# Binder mutations at the surface of thiamine-phosphate pyrophosphorylase

The target was thiamine-phosphate pyrophosphorylase from Clostridia: MIYLITNRNLAIKEKYLAVLKEASYNGINNIILREKDLADIEFEELYRLVKKSINPKCNLIINSKLNVFNRVKENTIHLPFKEFLSYNPNRIVEVGVSVHTLEEGIEADKRGAKYILASHIYETKCKEGLEPKGIEYIRRLKNNVKCQIIALGGINEKNYKDVLNAGADGIALMSYFFKQDADYKKFNI

The starting design was an 88-residue helical minibinder: GKRPLTEAEQRALNFLKSQRKKVLENGDDLDWDDFLFDQEQLYYIIKGDPVAKGFEKLYKEFKKAKEKGDWKAAAKKLKEAIDKLESL

This is the structural model for those sequences.
């Protein structure tokens, strides 16, 4: 499975909704709406535009923005690990959690996370010459957690299979979707 | 500026302004791993354009700021990058 993580500041503005719509009709079944610099009112307006534009079968996941989440009919919220530790919902919800260590992954799983977003698997080219150690991180998570593992960071059409073979249940991408040369056909998932 | 910004330069400018707003609004509460992840995403968008030159040095400065929790240093470096783009 592939998760799309949004950041409208990476998109050509007039193409943002079209990118999300196209992805949602081309095998992207999960979109995490992550627009941290928006106030709640602006975020909710964007949420409603995105919800109307995308495939209705696509799961639209709110990143943080708890007041907006509580007002809309979505069943899944995504939280950073620190926010997850203090999250006490008043209804049954599914929670995805961003984690950066094995210990955070184990704790998130223990606390009932539906999925963990494990980052960073591959380092950026800013650190050229260093081999990624994230494959072993995924293997360790797989051996220690029962929740779904969604891998994030430096994943592309050339390396995603190694991540899945290590035990990840899916991948997440952000900037890939907002490039002009994005190609959904290169991911066979 | 004396010329129109390239698409990559305009994306970098808009992104850096958004990131500086986030840093100033959060202060000591800044999620540094999230901030660094966003900087990496900018790099993937702008790589191959001359505007990416110097980004690796800027990214190393953000990592140093993270080690000290020095959000003011990060905000200053963001402003310097913004000012450079606006002077083109």

The binder's first helix lay against target residues Asn9, Leu10, Ile12 and Asp37. Its second helix ran from the target's basic Arg34 and Lys36, past His120, Leu152 and Met174, to Ser175, Phe178 and Lys179. All structures and binding effects described here were computed, and none has been checked by experiment. Each design was made by mutating the incumbent, the best binder up to that point.

1. Arg11Ile replaced a first-helix arginine that rested against target Ile12. Predicted binding was much stronger, and this design became the incumbent. The isoleucine contacted target Leu10, Ala11 and Ile12, a nonpolar stretch that probably suited a branched hydrocarbon better than a charge. Binder Glu7 also gained a salt bridge to target Lys15, and binder Lys21 a hydrogen bond to the backbone of target Asp37.

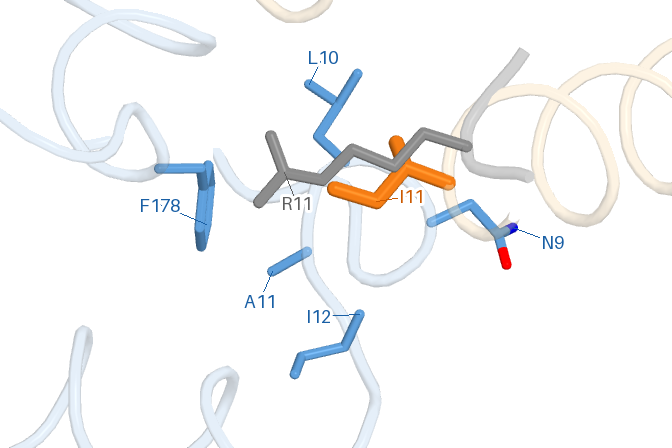
Arg11Ile, with the old side chain gray, the new one orange, and target Asn9, Leu10, Ala11, Ile12 and Phe178 blue. These views use one predicted model apiece and draw its polar contacts as dashes; the text goes by what most predictions agree on, which may be fewer bonds.

2. Glu40Gln neutralized a second-helix glutamate that touched and hydrogen-bonded to target Thr124. The mutation was predicted to be tolerated, without benefit, so the incumbent stayed. Glutamine made the same contacts, suggesting that the charge mattered little.

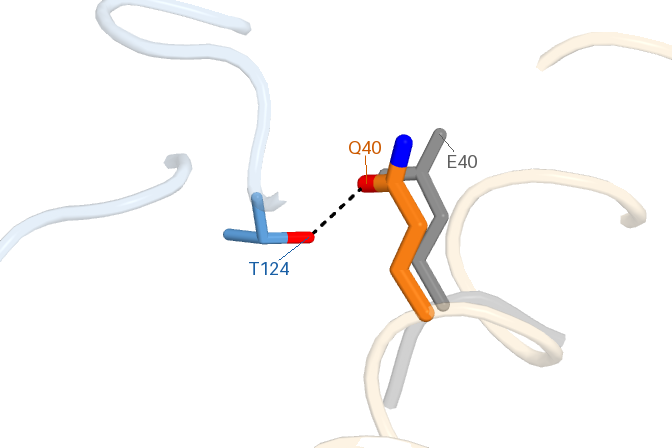
Glu40Gln beside target Thr124.

3. Phe15Val removed a first-helix ring lying on target Asn9 and Leu10. Predicted binding was essentially unchanged, and phenylalanine was kept. Valine reached only Asn9, which binder Asn14 now touched as well, so the ring appeared dispensable.

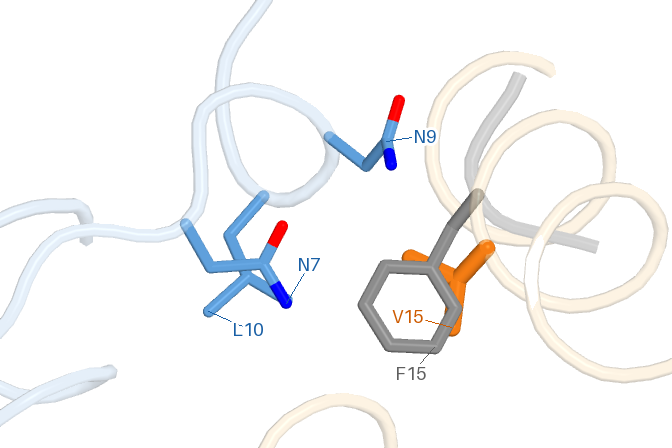
Phe15Val with target Asn7, Asn9 and Leu10.

4. Ser18Lys and Glu40His came together. The first-helix serine had hydrogen-bonded to target Asn9 and Asp37, and the glutamate to target Thr124. The pair was predicted to destabilize the complex severely and was dropped. Lysine kept the Asn9 bond and paired with Asp37, but approached the positive target Arg8, while binder Lys21 lost its backbone bond. Histidine touched Thr124 without hydrogen bonding. Crowding or repulsion at position 18 was plausible, though neither mutation was tested alone.

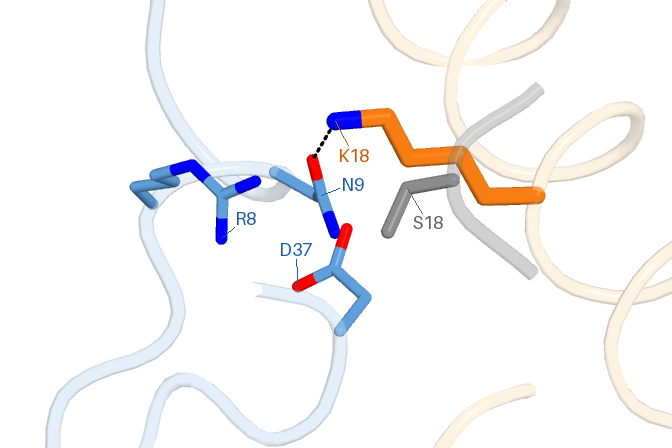
Ser18Lys among target Arg8, Asn9 and Asp37.

5. Lys22Arg exchanged a first-helix lysine that sat near the like charge of target Arg34. It was predicted to be advantageous and was carried forward. Arginine remained close to Arg34 but also leaned on target Lys36, and that added packing may have supplied the gain.

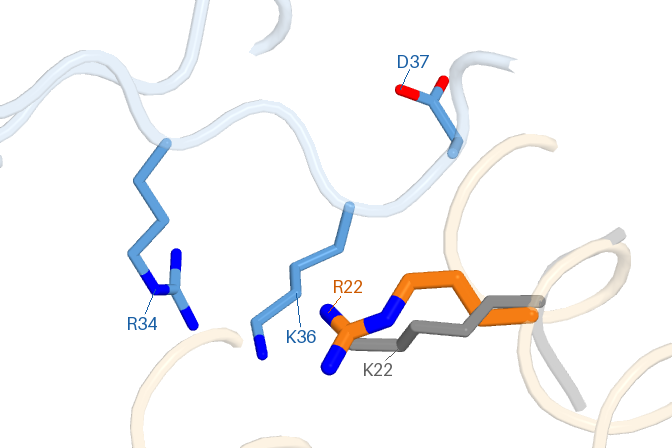
Lys22Arg near target Arg34, Lys36 and Asp37.

6. Gln41Arg altered a second-helix glutamine nestled against target Leu10, Met174 and Ser175, hydrogen-bonded to that serine's side chain and backbone. Predicted binding was weaker, and the incumbent stood. Arginine kept the packing but lost the hydrogen bonds, a cost apparently not repaid by new contacts elsewhere, including a bond from binder Tyr44 to target Lys179.

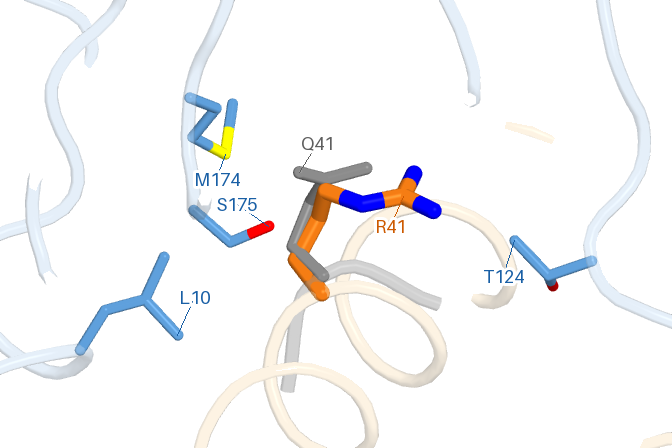
Gln41Arg with target Leu10, Thr124, Met174 and Ser175.

7. Phe37Ser took away a second-helix ring seated against target His120, Leu152 and Met174. This was predicted to be damaging and was not kept. Serine only grazed His120, presumably leaving a largely hydrophobic surface poorly covered.

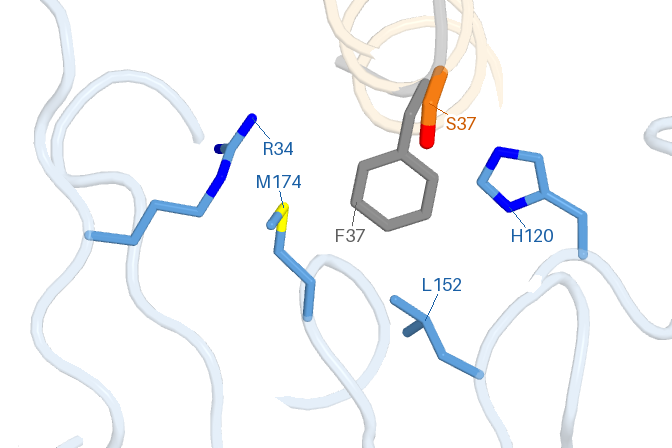
Phe37Ser with target Arg34, His120, Leu152 and Met174.

8. Ser18His and Asp34Gln changed the serine bridging target Asn9 and Asp37 and a second-helix aspartate salt-bridged to target Arg34 and Lys36. Predicted binding fell far below the incumbent's, and both were discarded. Histidine bonded to Asn9 but no longer to Asp37, glutamine scarcely reached the basic pair, and binder Lys21 lost its backbone bond. Either the added bulk or the missing charge could have been responsible.

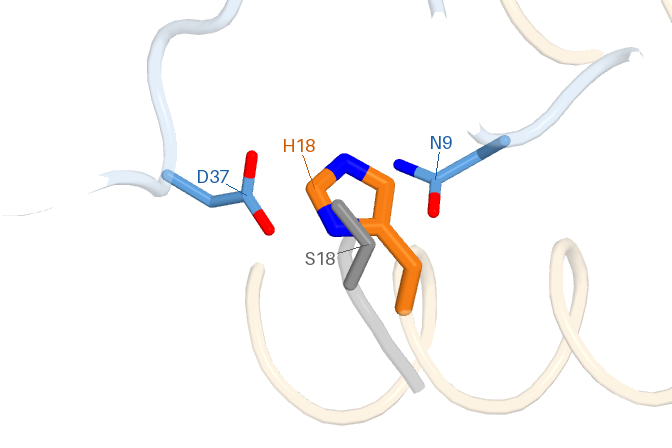
Ser18His beside target Asn9 and Asp37.

9. Phe15Tyr added a hydroxyl to the ring on target Asn9 and Leu10. The mutation was predicted to destabilize the complex, so phenylalanine stayed. Tyrosine touched the same residues, and the contacts offered no explanation.

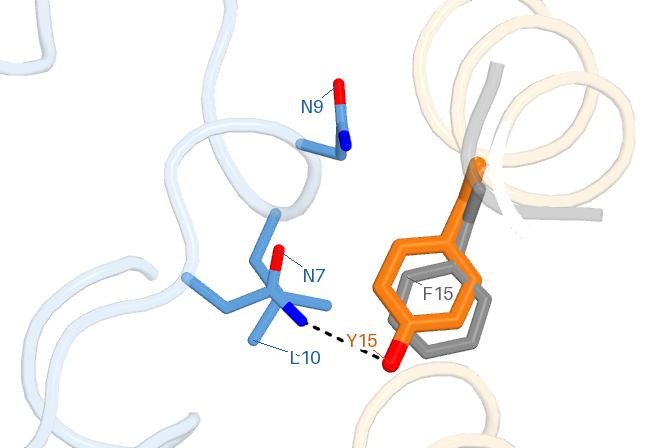
Phe15Tyr with target Asn7, Asn9 and Leu10.

10. Ile11Arg put the starting residue back in place of the isoleucine covering target Leu10, Ala11 and Ile12. Predicted binding weakened, and isoleucine was retained. Arginine hydrogen-bonded to the backbone of target Phe178 but packed only against Ile12. Binder Glu7 lost its salt bridge and binder Gln41 its contact with Leu10, suggesting that isoleucine also helped seat other interface residues.

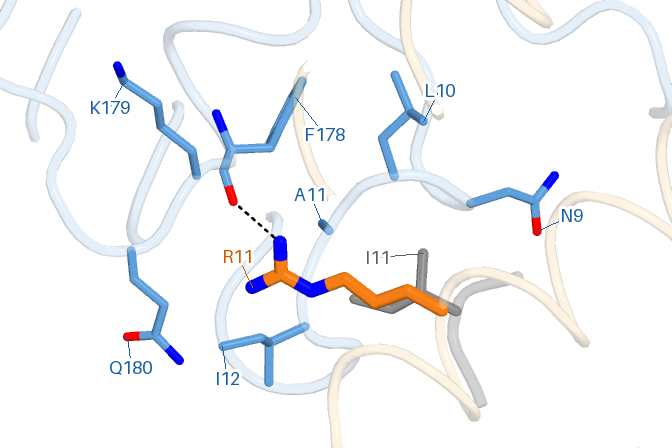
Ile11Arg with target Asn9 through Ile12 and Phe178 through Gln180.

11. Glu7Ser and Asp38Ser replaced an acid in each of the first two helices. The glutamate had touched target Ile12 and paired with target Lys15, while the aspartate had paired with target Arg34. The combination was predicted to be highly damaging and was set aside. The serines made only glancing contact, and the lost salt bridges were the likely cause, although their separate shares were unknown.

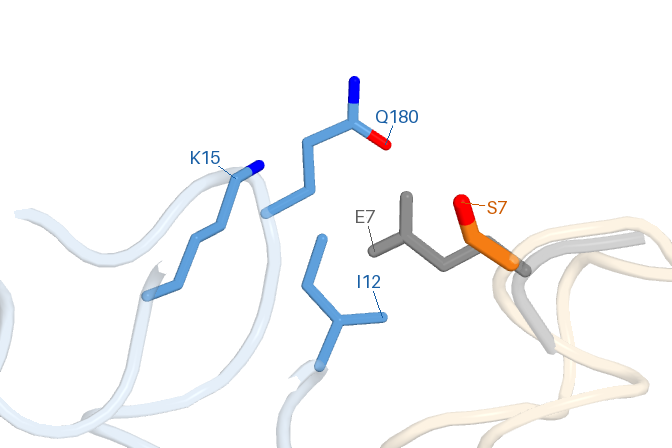
Glu7Ser near target Ile12, Lys15 and Gln180.

12. Ile11Lys placed a flexible, charged side chain where isoleucine met target Leu10, Ala11 and Ile12. Predicted binding was far weaker, leaving the incumbent in place. Lysine merely skimmed the patch, and the salt bridge from binder Glu7 disappeared again. A charged tip seemed poorly matched to this nonpolar surface.

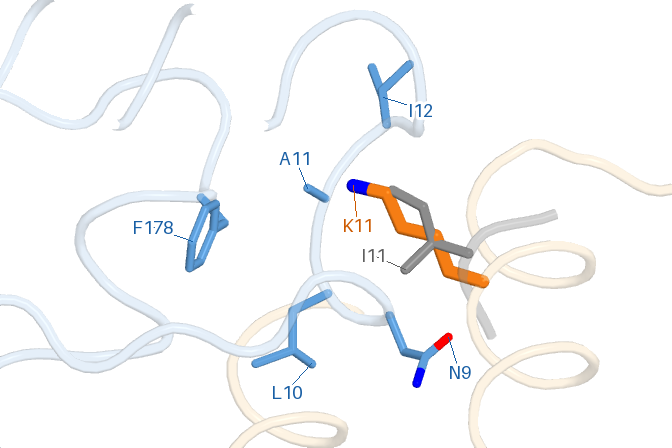
Ile11Lys with target Asn9, Leu10, Ala11, Ile12 and Phe178.

13. Ile11Gln substituted a neutral amide for the isoleucine on that same patch. It was predicted to destabilize the complex and was not adopted. Glutamine hydrogen-bonded to the backbone of target Leu10, but the packing and the binder's Glu7 salt bridge were gone. The position apparently needed hydrophobic contact, beyond simply lacking a charge.

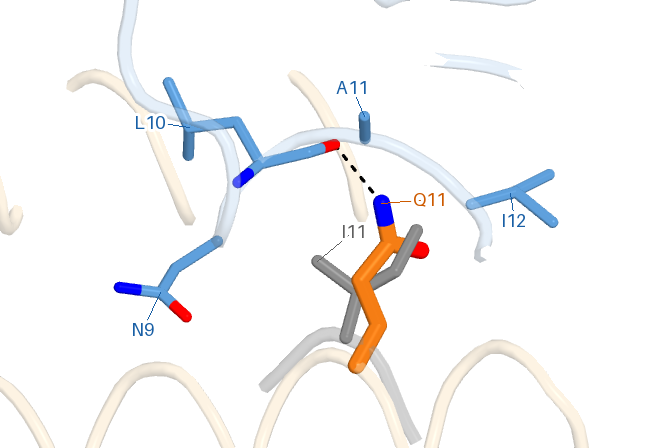
Ile11Gln with target Asn9, Leu10, Ala11 and Ile12.

14. Asp33Leu changed a second-helix aspartate that had no persistent contact with the target. The predicted effect was neutral, and the incumbent remained. Leucine only brushed target His100 and His120, probably too lightly to matter.

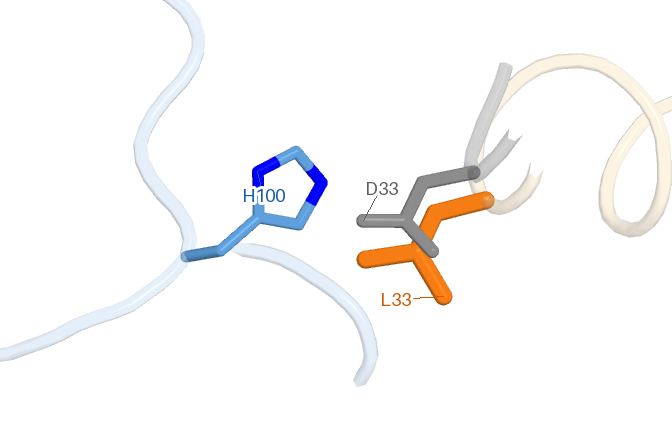
Asp33Leu near target His100.

15. Lys17Glu and Arg22Leu both lay in the first helix. The lysine had no lasting target partner, while the arginine rested on target Lys36, close to target Arg34. Together they were predicted to stabilize the complex, and this design became the incumbent. Leucine packed against target Lys36 and Asp37, and binder Asp38 gained a salt bridge to Lys36. Relief of repulsion at position 22 was a plausible reason, but Glu17, though still out of contact, might have helped through longer-range electrostatics.

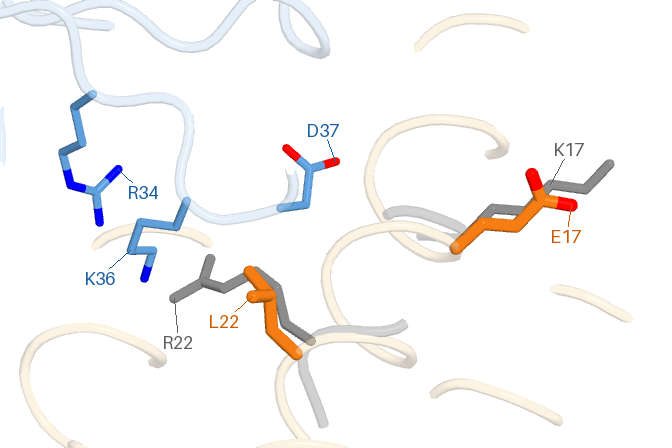
Arg22Leu and Lys17Glu, with target Arg34, Lys36 and Asp37.

16. Glu40Ala shortened a glutamate that by now hardly reached target Thr124. Predicted binding stayed about level, and the mutation was not carried forward. Alanine sat against Thr124, while binder Glu56 and Tyr59 picked up contacts with target Lys127 and Cys126, respectively. Once more, the acid at position 40 looked unnecessary.

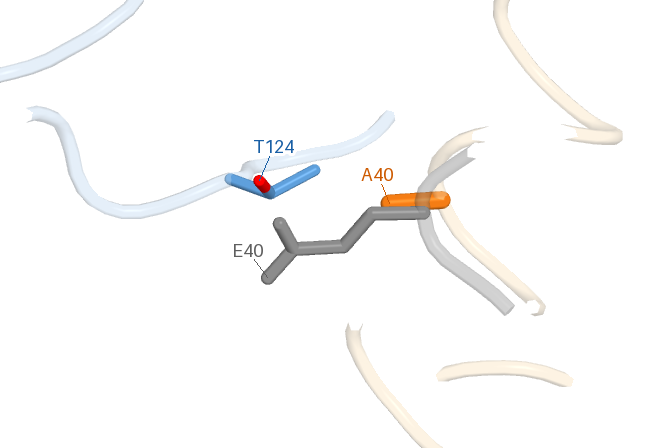
Glu40Ala beside target Thr124.

17. Phe15Tyr and Tyr44Phe altered the ring on target Asn9 and Leu10 and a second-helix ring on target Ser175. The pair was predicted to be tolerated but did not displace the incumbent. Both rings kept their partners, with Tyr15 adding target Asn7 and Phe44 adding target Tyr176 and Lys179. Phe44 may have offset the cost seen in design 9, but the incumbent had also changed since then.

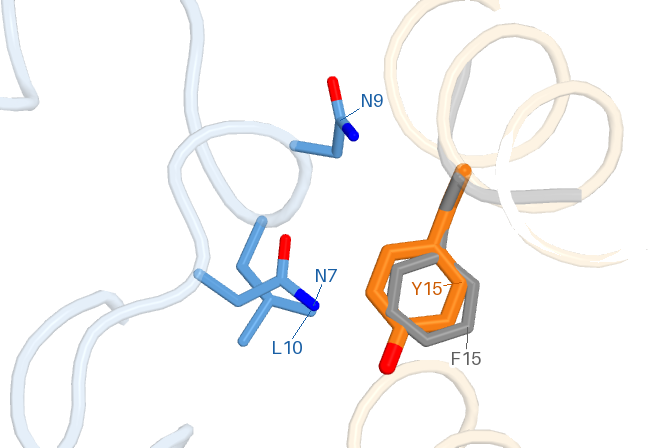
Phe15Tyr alongside target Asn7, Asn9 and Leu10.

18. Gln41Ile and Glu56Trp replaced the glutamine bonded to target Ser175 and a third-helix glutamate salt-bridged to target Lys125. Predicted binding was much weaker, and neither was kept. Isoleucine held on to target Leu10 and Met174 but lost Ser175, and tryptophan traded the salt bridge for contact with target Thr124. Binder Ile11 and Ile45 also lost some packing. The missing polar interactions probably mattered, though the two mutations could not be judged separately.

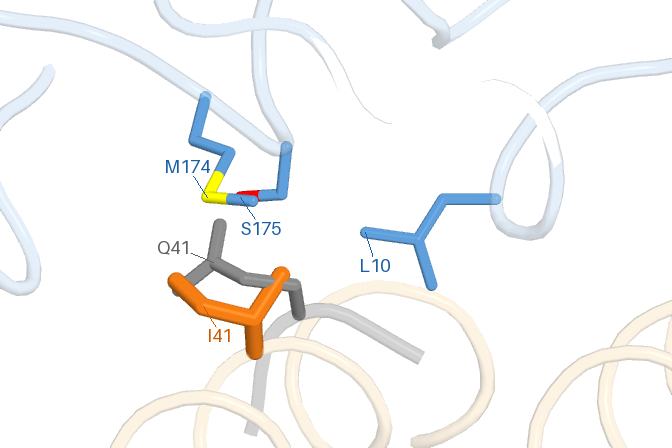
Gln41Ile with target Leu10, Met174 and Ser175.

The best overall was design 15, which differed from the start by Arg11Ile, Lys17Glu and Lys22Leu. Its predicted binding was far stronger than the starting design's, and its interface was modeled with confidence.

Its sequence was: GKRPLTEAEQIALNFLESQRKLVLENGDDLDWDDFLFDQEQLYYIIKGDPVAKGFEKLYKEFKKAKEKGDWKAAAKKLKEAIDKLESL

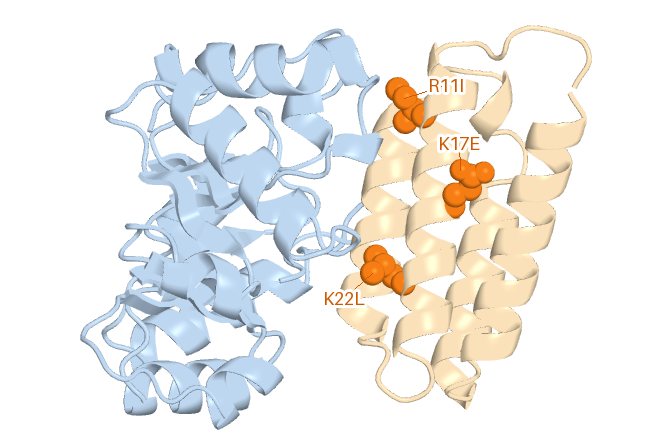
The final complex, with the target pale blue, the binder pale orange, and side chains that differ from the start as orange spheres.

Against this target, the predictions favored hydrophobic anchors surrounded by well-matched polar groups. Binder position 11 did best with isoleucine on the patch around target Leu10 and Ala11, where arginine, lysine and glutamine all fared worse. Position 37 preferred a large nonpolar ring to serine against target His120, Leu152 and Met174. Position 41 favored glutamine, hydrogen-bonded to target Ser175.

Evidence from paired mutations was less direct. It supported a small hydrogen-bonding serine at binder position 18, acids at 34 and 38 facing target Arg34 and Lys36, and uncharged packing by leucine at 22. It also argued for keeping binder Glu7 and Glu56 opposite target Lys15 and Lys125. Positions 33 and 40 allowed some latitude, as did 15, although tyrosine alone was unfavorable there. The models counseled against polar replacements of the hydrophobic anchors, bulk at position 18, positive charge beside the target's basic residues, and giving up established hydrogen bonds or salt bridges for packing alone.